Mutating an antibody against a DNA polymerase IV (Family X)-like protein

The target, a DNA polymerase IV (Family X)-like protein from Kosmotoga sp.: MEKNEKKTVSKLALVRQFEILARLLEIIRENPFKIRAYRFAARIIRNFPKDELNELDIKKLSELKGIGTAVVSKSLEFLEQGKISKLEEVKSLFPNSILKLSIETELPSKIISVLWKDYGIIKPESIVEFLEKHKDAFKIPESEKRKIKELLI

The starting heavy and light variable domains, each numbered sequentially: VH: EVQLVESGGGLVQPGGSLRLSCAASGFTLSDYVMHWVRQAPGKGLEWVASINLPDGETSYADSVKGRFTISADTSKNTAYLQMNSLRAEDTAVYYCARDGYDEDDDDYYYFIGIQYWGQGTLVTVSS VL: DIQMTQSPSSLSASVGDRVTITCRASQSILDFLAWYQQKPGKAPKLLIYSASTLLSGVPSRFSGSRSGTDFTLTISSLQPEDFATYYCQQYLFKKLTFGQGTKVEIK

Predicted complex (target, then binder):
Amino acid sequence: MEKNEKKTVSKLALVRQFEILARLLEIIRENPFKIRAYRFAARIIRNFPKDELNELDIKKLSELKGIGTAVVSKSLEFLEQGKISKLEEVKSLFPNSILKLSIETELPSKIISVLWKDYGIIKPESIVEFLEKHKDAFKIPESEKRKIKELLI
Amino acid sequence: EVQLVESGGGLVQPGGSLRLSCAASGFTLSDYVMHWVRQAPGKGLEWVASINLPDGETSYADSVKGRFTISADTSKNTAYLQMNSLRAEDTAVYYCARDGYDEDDDDYYYFIGIQYWGQGTLVTVSS
Amino acid sequence: DIQMTQSPSSLSASVGDRVTITCRASQSILDFLAWYQQKPGKAPKLLIYSASTLLSGVPSRFSGSRSGTDFTLTISSLQPEDFATYYCQQYLFKKLTFGQGTKVEIK
């Protein structure tokens, strides 16, 4: 009889949204202040003492230094809609192979920026070839290289 | 080098008003978090107010909320504390201050506490 | 709001002594704790941030540590210029709070 009025989100799912946002902004070489702000927010939210966050919990995040209205409003958006519009907007700037690489691997953001933004490489086969050619300079773990090949090819 | 110079302190009657100024040099005020911290004679440090100038957000100690207003004029590189409805317990040296940042630690320590302080300006609230 | 309880409120020591000042937070502040030194008539000076990191230029005789919500400032061998009042301060929350201070006096 009561409506399902007490929406919650997983704390770790919310943290992951901000981690991805910071990572994608870093890859496109956005303002370092913005990147650090979202990365800092993810770290601080991870320390919140509840595993599931309701609307009141999210509003309480505003008490933390470094957590402004932008982080709070995006967190409420995630609670209500299951996504953050800014993150979806940033994702739309990425070629599909680069987006998969960015979200689904641990490859350093700088390496992704270099291959995409400096060398213009976006095709799956060319990404794998580039990383193999520069494997010693980038010091990519073998497990990560195998994961990247399976993901893209 | 970073410098902060407060002015505008003085003697004022209870219920009166006073505006403190903090002239900043050596950095662009609009990029930082600024604070006012006060110290009553013979007492400890008490945080009063902060302004995060990049987003304009302000925060106040409960003891001054509704009476004091922190602001800035970025064209003059100057922060302000407007103090209204002053009380005897507001008597203190008022410091203007700015956060420091750890440029070497991007992952954990964005802020490193209050690194830069002015020399303070005395406000005396007395009949 | 979070309270920072500092002890002792004052102590007397001689040059060369090891001095320990403690600060307890009323709830977790992680490592977001700073230590300040203040001499009479002067503004406070930041010494330590992140509980244990010395600001550049601060003498190595100063050190900080954390155990849970308990924080310690240690001066390994007190020098004449170290006679001052010391404050801890949390900066995890926007509402900043200081400890009440510890005055270190010459014996």
């Amino acid at each position: 009889m009561e409506k399902n009025e007490k929406k919650t989100v997983s704390k770790l799912a919310l943290v992951r949204q901000f981690e991805i946002l910071a990572r994608l902004l870093e890859i496109i070489r956005e303002n370092p202040f913005k990147i650090r702000a979202y990365r800092f927010a993810a770290r601080i939210i991870r320390n919140f003492p509840k595993d599931e966050l309701n609307e009141l919990d999210i509003k309480k995040l505003s008490e933390l230094k470094g957590i402004g209205t932008a982080v709070v409003s995006k967190s409420l958006e995630f609670l209500e809609q299951g996504k953050i519009s800014k993150l979806e907007e940033v994702k739309s700037l990425f070629p599909n192979s680069i987006l998969k690489l960015s979200i689904e691997t641990e490859l350093p953001s700088k390496i992704i920026s270099v291959l995409w933004k400096d060398y213009g490489i976006i095709k799956p086969e060319s990404i794998v070839e580039f990383l193999e050619k520069h494997k010693d300079a980038f010091k990519i773990p073998e497990s990560e290289k195998r994961k990247i090949k399976e993901l893209l090819i | 080098e970073v410098q902060l110079v407060e002015s505008g302190g003085g003697l004022v009657q209870p219920g009166g008003s006073l505006r403190l100024s903090c002239a900043a040099s050596g950095f662009t005020l609009s990029d930082y978090v600024m604070h006012w911290v006060r110290q009553a004679p013979g007492k400890g440090l008490e945080w009063v107010a902060s302004i995060n100038l990049p987003d304009g957000e302000t925060s106040y100690a409960d003891s001054v909320k509704g009476r004091f207003t922190i602001s800035a004029d970025t064209s003059k590189n100057t922060a302000y504390l407007q103090m209204n409805s002053l009380r005897a317990e507001d008597t203190a040296v008022y410091y203007c201050a700015r956060d420091g940042y750890d440029e070497d630690d991007d992952d954990y320590y964005y802020f490193i506490g209050i690194q830069y302080w002015g020399q303070g300006t005395l406000v005396t609230v007395s009949s | 709001d979070i309270q920072m309880t500092q002890s002792p409120s004052s102590l007397s020591a001689s040059v060369g002594d090891r001095v320990t000042i403690t600060c307890r937070a009323s709830q977790s502040i992680l490592d977001f704790l700073a230590w300040y030194q203040q001499k009479p008539g002067k503004a406070p000076k930041l010494l330590i941030y992140s509980a244990s990191t010395l600001l550049s230029g601060v003498p190595s005789r100063f050190s900080g540590s954390r155990s849970g919500t308990d924080f310690t400032l240690t001066i390994s061998s007190l020098q004449p210029e170290d006679f001052a009042t010391y404050y801890c301060q949390q900066y995890l929350f926007k509402k900043l709070t200081f400890g009440q201070g510890t005055k270190v006096e010459i014996k």

All structures and effects on binding described here are computed predictions that no experiment has checked.

Mutant 1 combines heavy D99E and light Y91W. Heavy Asp99, in CDR-H3, forms a salt bridge with target Lys65, which light Tyr91, in CDR-L3, only grazes. The mutant ranks lower, so the starting design remains the parent sequence. Glu99 keeps the bridge and Trp91 meets target Phe40 and Lys65, but heavy Tyr110 loses target Arg36 and Phe40, and light Phe32 also loses Phe40. The bulky indole may displace its neighbors.

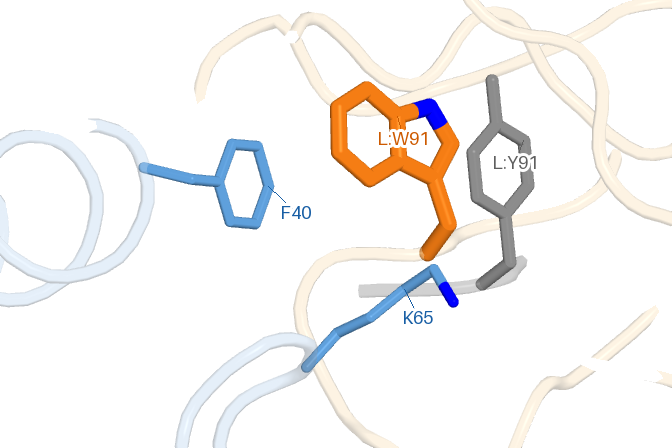
Light Y91W near target Phe40 and Lys65, with the old side chain gray, the new one orange and target residues blue. The close-ups each come from a single predicted structure, whose polar contacts are dashed; the text goes by what most predictions agree on, which may be fewer bonds.

Mutant 2 carries heavy D99G and light F93V. Heavy Asp99 pairs with target Lys65, while light Phe93, in CDR-L3, lies against target Glu63 and Leu64. By the model, binding becomes far less likely, and no reliable complex emerges. Glycine removes the charge and valine shrinks the contact surface, so either could loosen the hold on this stretch of the target.

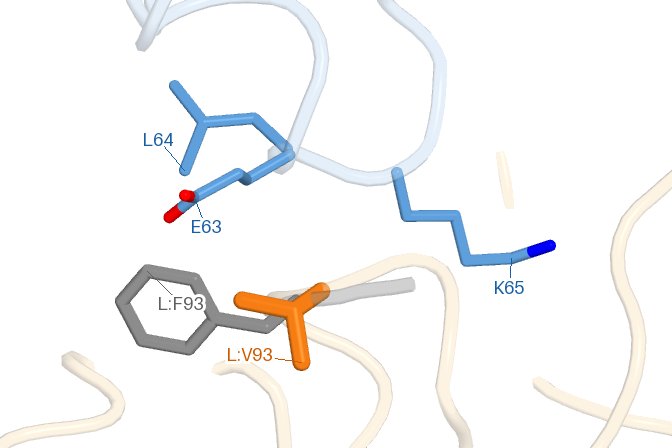
Light F93V with target Glu63, Leu64 and Lys65.

Mutant 3 has heavy Y110Q and light Y91D. Heavy Tyr110, in CDR-H3, rests against the target's helical Arg36 and Phe40, and light Tyr91 brushes target Lys65. This pair ranks lower and is dropped. Asp91 gains a salt bridge to Lys65, but Gln110 only skims target Phe40 and Arg43. The added bridge may not make up for the loss of aromatic packing.

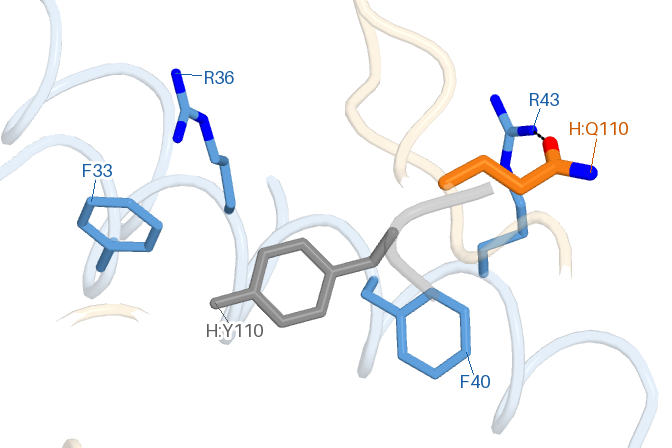
Heavy Y110Q with target Phe33, Arg36, Phe40 and Arg43.

Mutant 4 makes heavy D55H, D99N and Y108E. Asp55, in CDR-H2, sits at the edge of target Gly68, Asp99 bridges to target Lys65, and Tyr108, in CDR-H3, leans on target Arg43. The mutant ranks far lower, and its placement on the target is uncertain. Asparagine keeps aspartate's shape without its charge, and glutamate lacks a flat ring to lay against arginine. Either loss could matter, as could the histidine.

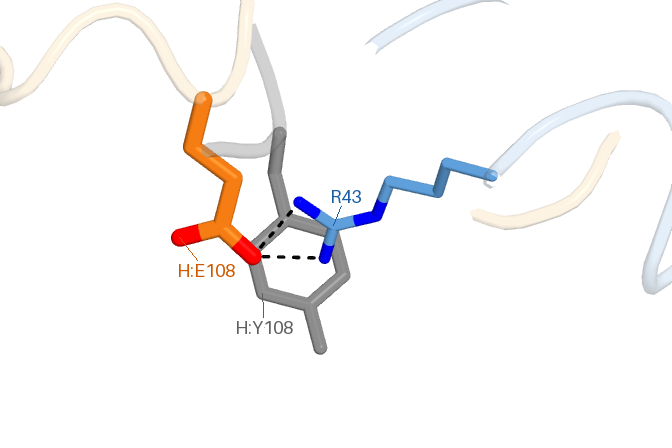
Heavy Y108E with target Arg43.

Mutant 5 joins heavy D99N to light L30F. Heavy Asp99 is the partner of target Lys65, and light Leu30, in CDR-L1, touches target Asn47. The model finds this mutant much less likely to bind and cannot settle on a pose. Every removal of the charge at heavy 99 has now gone this way, which suggests that the salt bridge matters, though other mutations accompany it each time.

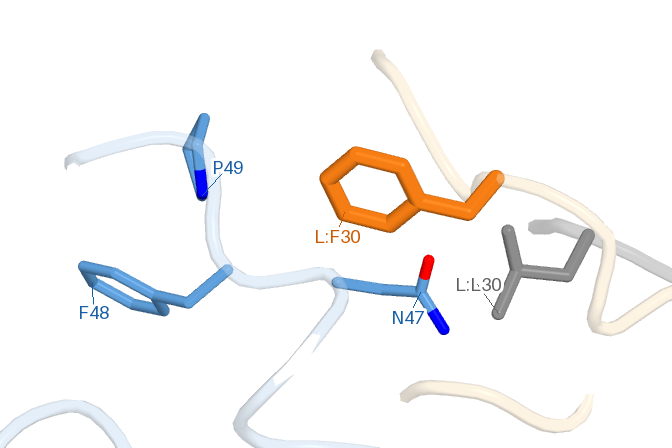
Light L30F with target Asn47, Phe48 and Pro49.

Mutant 6 introduces heavy Y110R with light Y91L and F93D. The original rings contact target Arg36 and Phe40, Lys65 (faintly), and Glu63 and Leu64, respectively. It falls far below the parent sequence, with no dependable pose. Beyond removing aromatic surface, the mutations would put a positive charge near Arg36 and a negative one near Glu63, so repulsion is a plausible cause.

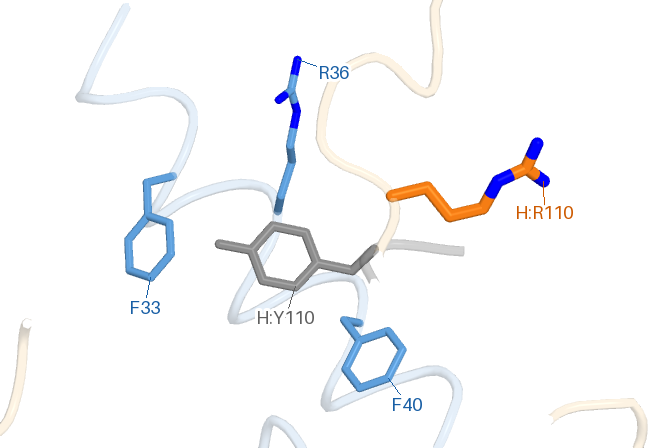
Heavy Y110R, laid onto the earlier design's pose, with target Phe33, Arg36 and Phe40.

Mutant 7 pairs heavy D31E with light L92F. Heavy Asp31, in CDR-H1, has no consistent partner. Light Leu92, in CDR-L3, touches target Leu64 and shares a backbone hydrogen bond with target Lys65. The mutant ranks higher and becomes the parent sequence. Neither position changes partners, although heavy Tyr109 now meets target Arg36, and heavy Tyr110 moves from target Arg36 and Phe40 to Arg43. Phenylalanine may cover Leu64 more fully, but the contacts do not clearly explain the gain.

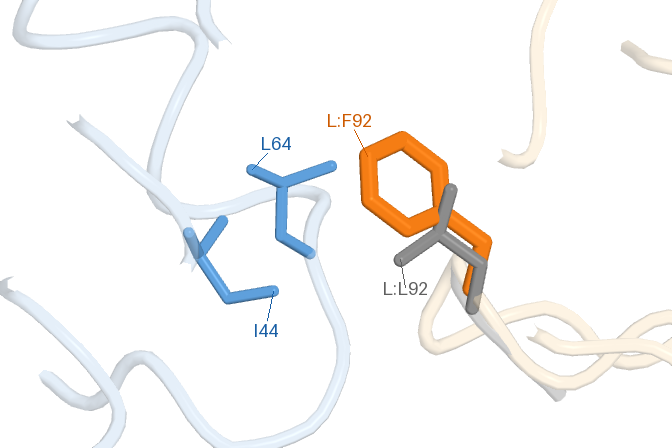
Light L92F with target Ile44 and Leu64.

Mutant 8 tests heavy P54A and light K94Y. Heavy Pro54, in CDR-H2, lies against target Phe33. Light Lys94, in CDR-L3, runs along target Ser62, Glu63 and Leu64, hydrogen bonding to the backbone of Ser62, Glu63 and Ile67. Predicted binding is far less likely. Ala54 leaves Phe33, and Tyr94 keeps only its contact and backbone bond with Glu63. Heavy Tyr32 reaches Phe33 and heavy Glu57 reaches target Gly68 and Thr69, apparently without compensating. Lysine's flexible, charged tip probably suits the backbone carbonyls better than a rigid ring does.

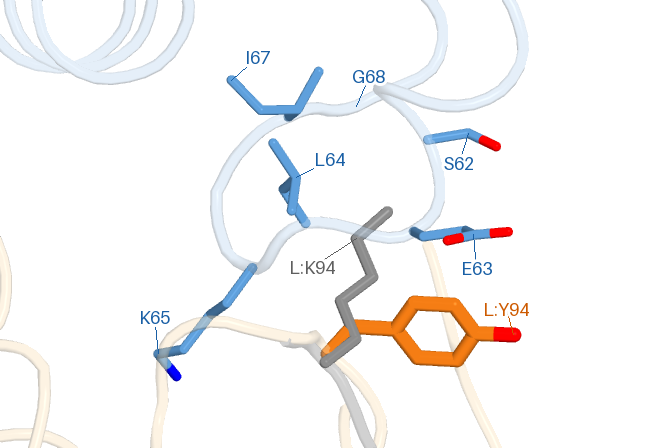
Light K94Y with target Ser62, Glu63, Leu64, Lys65, Ile67 and Gly68.

Mutant 9 brings together heavy Y109F, heavy F111Y and light L30R. In CDR-H3, Tyr109 touches target Arg36 and Phe111 covers target Lys65 and Gly66, while light Leu30 meets target Asn47. By the model, this mutant is more likely to bind, and all three mutations carry forward. Phe109 keeps Arg36, Tyr111 adds target Phe40, and heavy Tyr108 picks up target Arg39. Arg30 stays against Asn47 and hydrogen bonds to the backbone of target Ile44 and Asn47. Arginine's reach and hydrogen-bond donors seem suited to this helix end, though the credit may be shared.

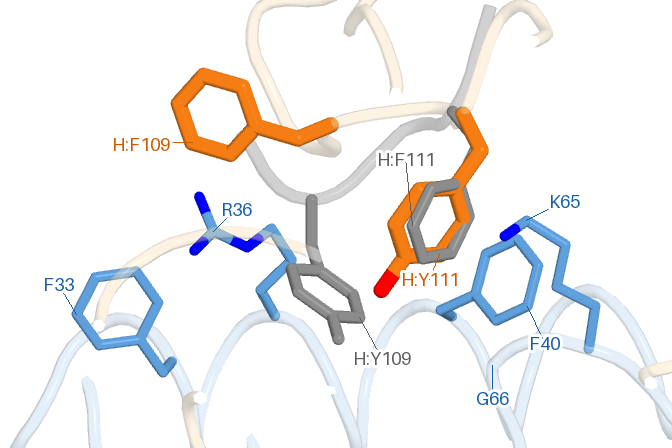
Heavy F111Y and Y109F with target Phe33, Arg36, Phe40, Lys65 and Gly66.

Mutant 10 consists of heavy F109G and light F93Y. Heavy Phe109 rests on target Arg36, and light Phe93 on target Glu63 and Leu64. The ranking is about level, and the parent sequence stays. Gly109 merely grazes target Phe40, while Tyr93 keeps the old ring's partners. Light Phe32 gains target Asn47, and light Arg30 loses its bond to target Ile44. The ring at heavy 109 may be dispensable, unless the two mutations offset each other.

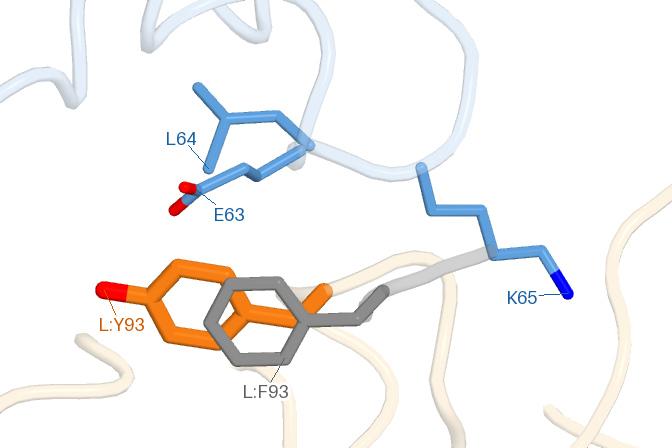
Light F93Y with target Glu63, Leu64 and Lys65.

Mutant 11 makes heavy H35W and Y108W. His35, in CDR-H1, is just within reach of target Lys65, and Tyr108 lies against target Arg39 and Arg43. It ranks much lower, and the model gives no trustworthy complex. Tryptophan may crowd the space around Lys65 or fit poorly beside the arginines, but there are no contacts to show which.

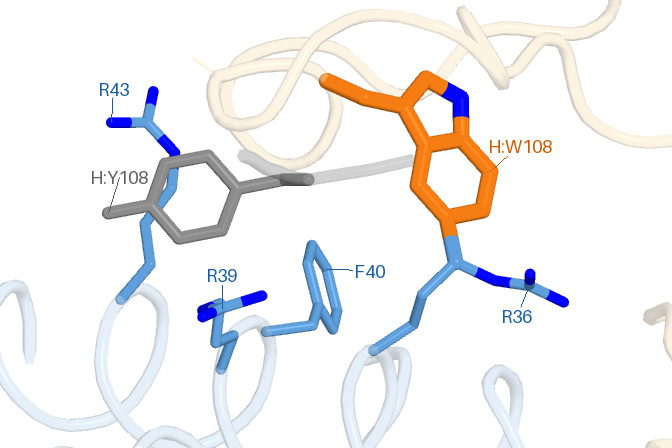
Heavy Y108W with target Arg36, Arg39, Phe40 and Arg43.

Mutant 12 carries light F32W, K94W and L96D. Phe32, in CDR-L1, touches target Ile44, Lys94 bonds to the target backbone at Ser62, Glu63 and Ile67, and Leu96, in CDR-L3, brushes target Lys65. The mutant is far less likely to bind, by the model, and has no clear pose. As in mutant 8, a ring replaces the amine of Lys94, which may be costly. Extra bulk at light 32 or a partly buried charge at light 96 could also contribute.

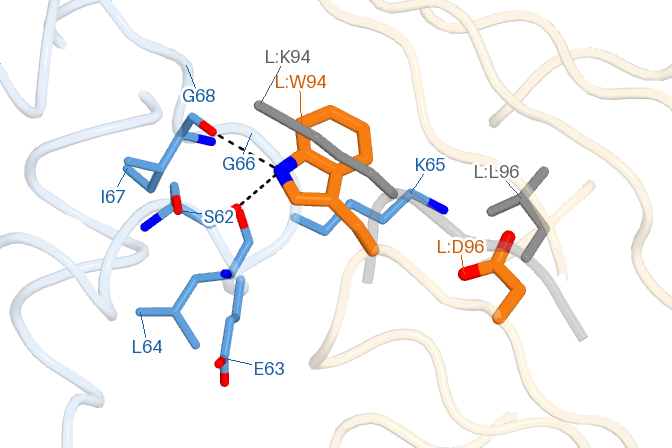
Light K94W and L96D with target Ser62, Glu63, Leu64, Lys65, Gly66, Ile67 and Gly68.

Mutant 13 combines heavy Y110F and light F93Y. Heavy Tyr110 now lies against target Arg43 and hydrogen bonds to it, while light Phe93 contacts target Glu63 and Leu64. The mutant ranks higher and takes over as the parent sequence. Phe110 gives up the hydrogen bond but spans target Phe40, Arg43 and Ile44, and Tyr93 keeps the same partners. Heavy Tyr101 gains Phe40, light Phe32 and Phe92 gain target Asn47, and light Arg30 and Phe32 lose Ile44. Without its hydroxyl, the ring at heavy 110 probably settles better on the hydrophobic patch, although neither mutation is tested alone.

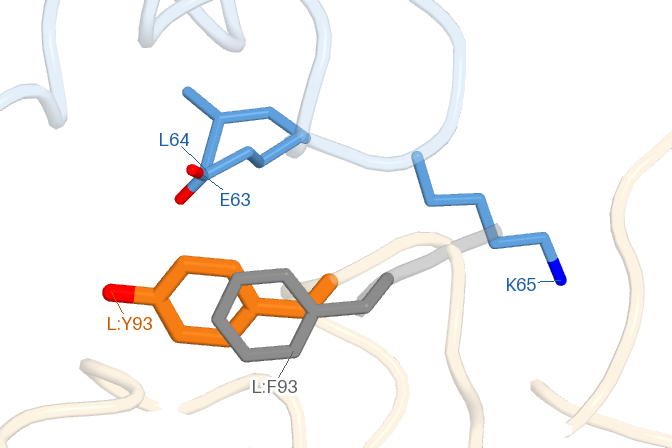
Light F93Y beside target Glu63, Leu64 and Lys65.

Mutant 14 has heavy Y101W with light F92T and Y93H. Heavy Tyr101, in CDR-H3, touches target Phe40. Light Phe92 meets target Asn47 and Leu64 and the backbone of Lys65, and light Tyr93 covers target Glu63 and Leu64. The ranking drops steeply, and the pose is unresolved. Smaller polar side chains may leave Leu64 poorly covered, or the tryptophan may crowd Phe40.

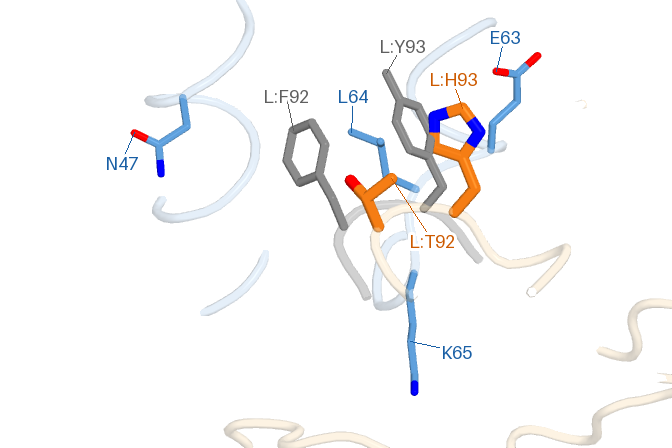
Light F92T and Y93H with target Asn47, Glu63, Leu64 and Lys65.

The best design is mutant 13, which ranks far above the start and has a confidently predicted interface. It carries heavy D31E, Y109F, Y110F and F111Y, and light L30R, L92F and F93Y.

Its sequences are: VH: EVQLVESGGGLVQPGGSLRLSCAASGFTLSEYVMHWVRQAPGKGLEWVASINLPDGETSYADSVKGRFTISADTSKNTAYLQMNSLRAEDTAVYYCARDGYDEDDDDYFFYIGIQYWGQGTLVTVSS VL: DIQMTQSPSSLSASVGDRVTITCRASQSIRDFLAWYQQKPGKAPKLLIYSASTLLSGVPSRFSGSRSGTDFTLTISSLQPEDFATYYCQQYFYKKLTFGQGTKVEIK

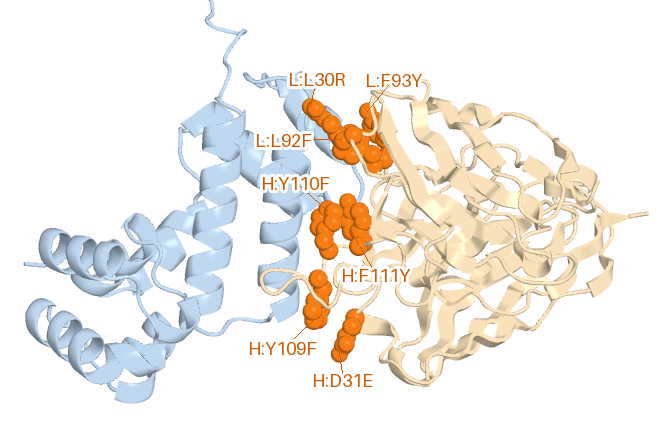
The final complex, with the target pale blue, the antibody pale orange and side chains that differ from the start as orange spheres.

On the target stretch from Ser62 to Thr69, the predictions favor an acid at heavy 99 for Lys65, lysine at light 94 for the backbone carbonyls, and phenylalanine or tyrosine rings at light 92 and 93 around Leu64. Heavy Glu57 adds hydrogen bonds to target Thr69.

Along the target helix from Phe33 to Asn47, they favor moderately sized rings: heavy Tyr101, Phe110 and Tyr111 around Phe40, and heavy Tyr108 against Arg39 and Arg43. Heavy Asp105 forms a salt bridge with Arg43, heavy Glu31 and Pro54 meet Phe33, and light Arg30 hydrogen bonds to the backbone of Asn47.

The predictions disfavor neutralizing heavy 99, putting a ring at light 94, replacing light Tyr91, or trading the rings at heavy 110 and light 92 and 93 for smaller or more polar side chains. Every mutant that adds a tryptophan also ranks lower. Because the mutations always come in groups, each of these preferences is an inference from combinations.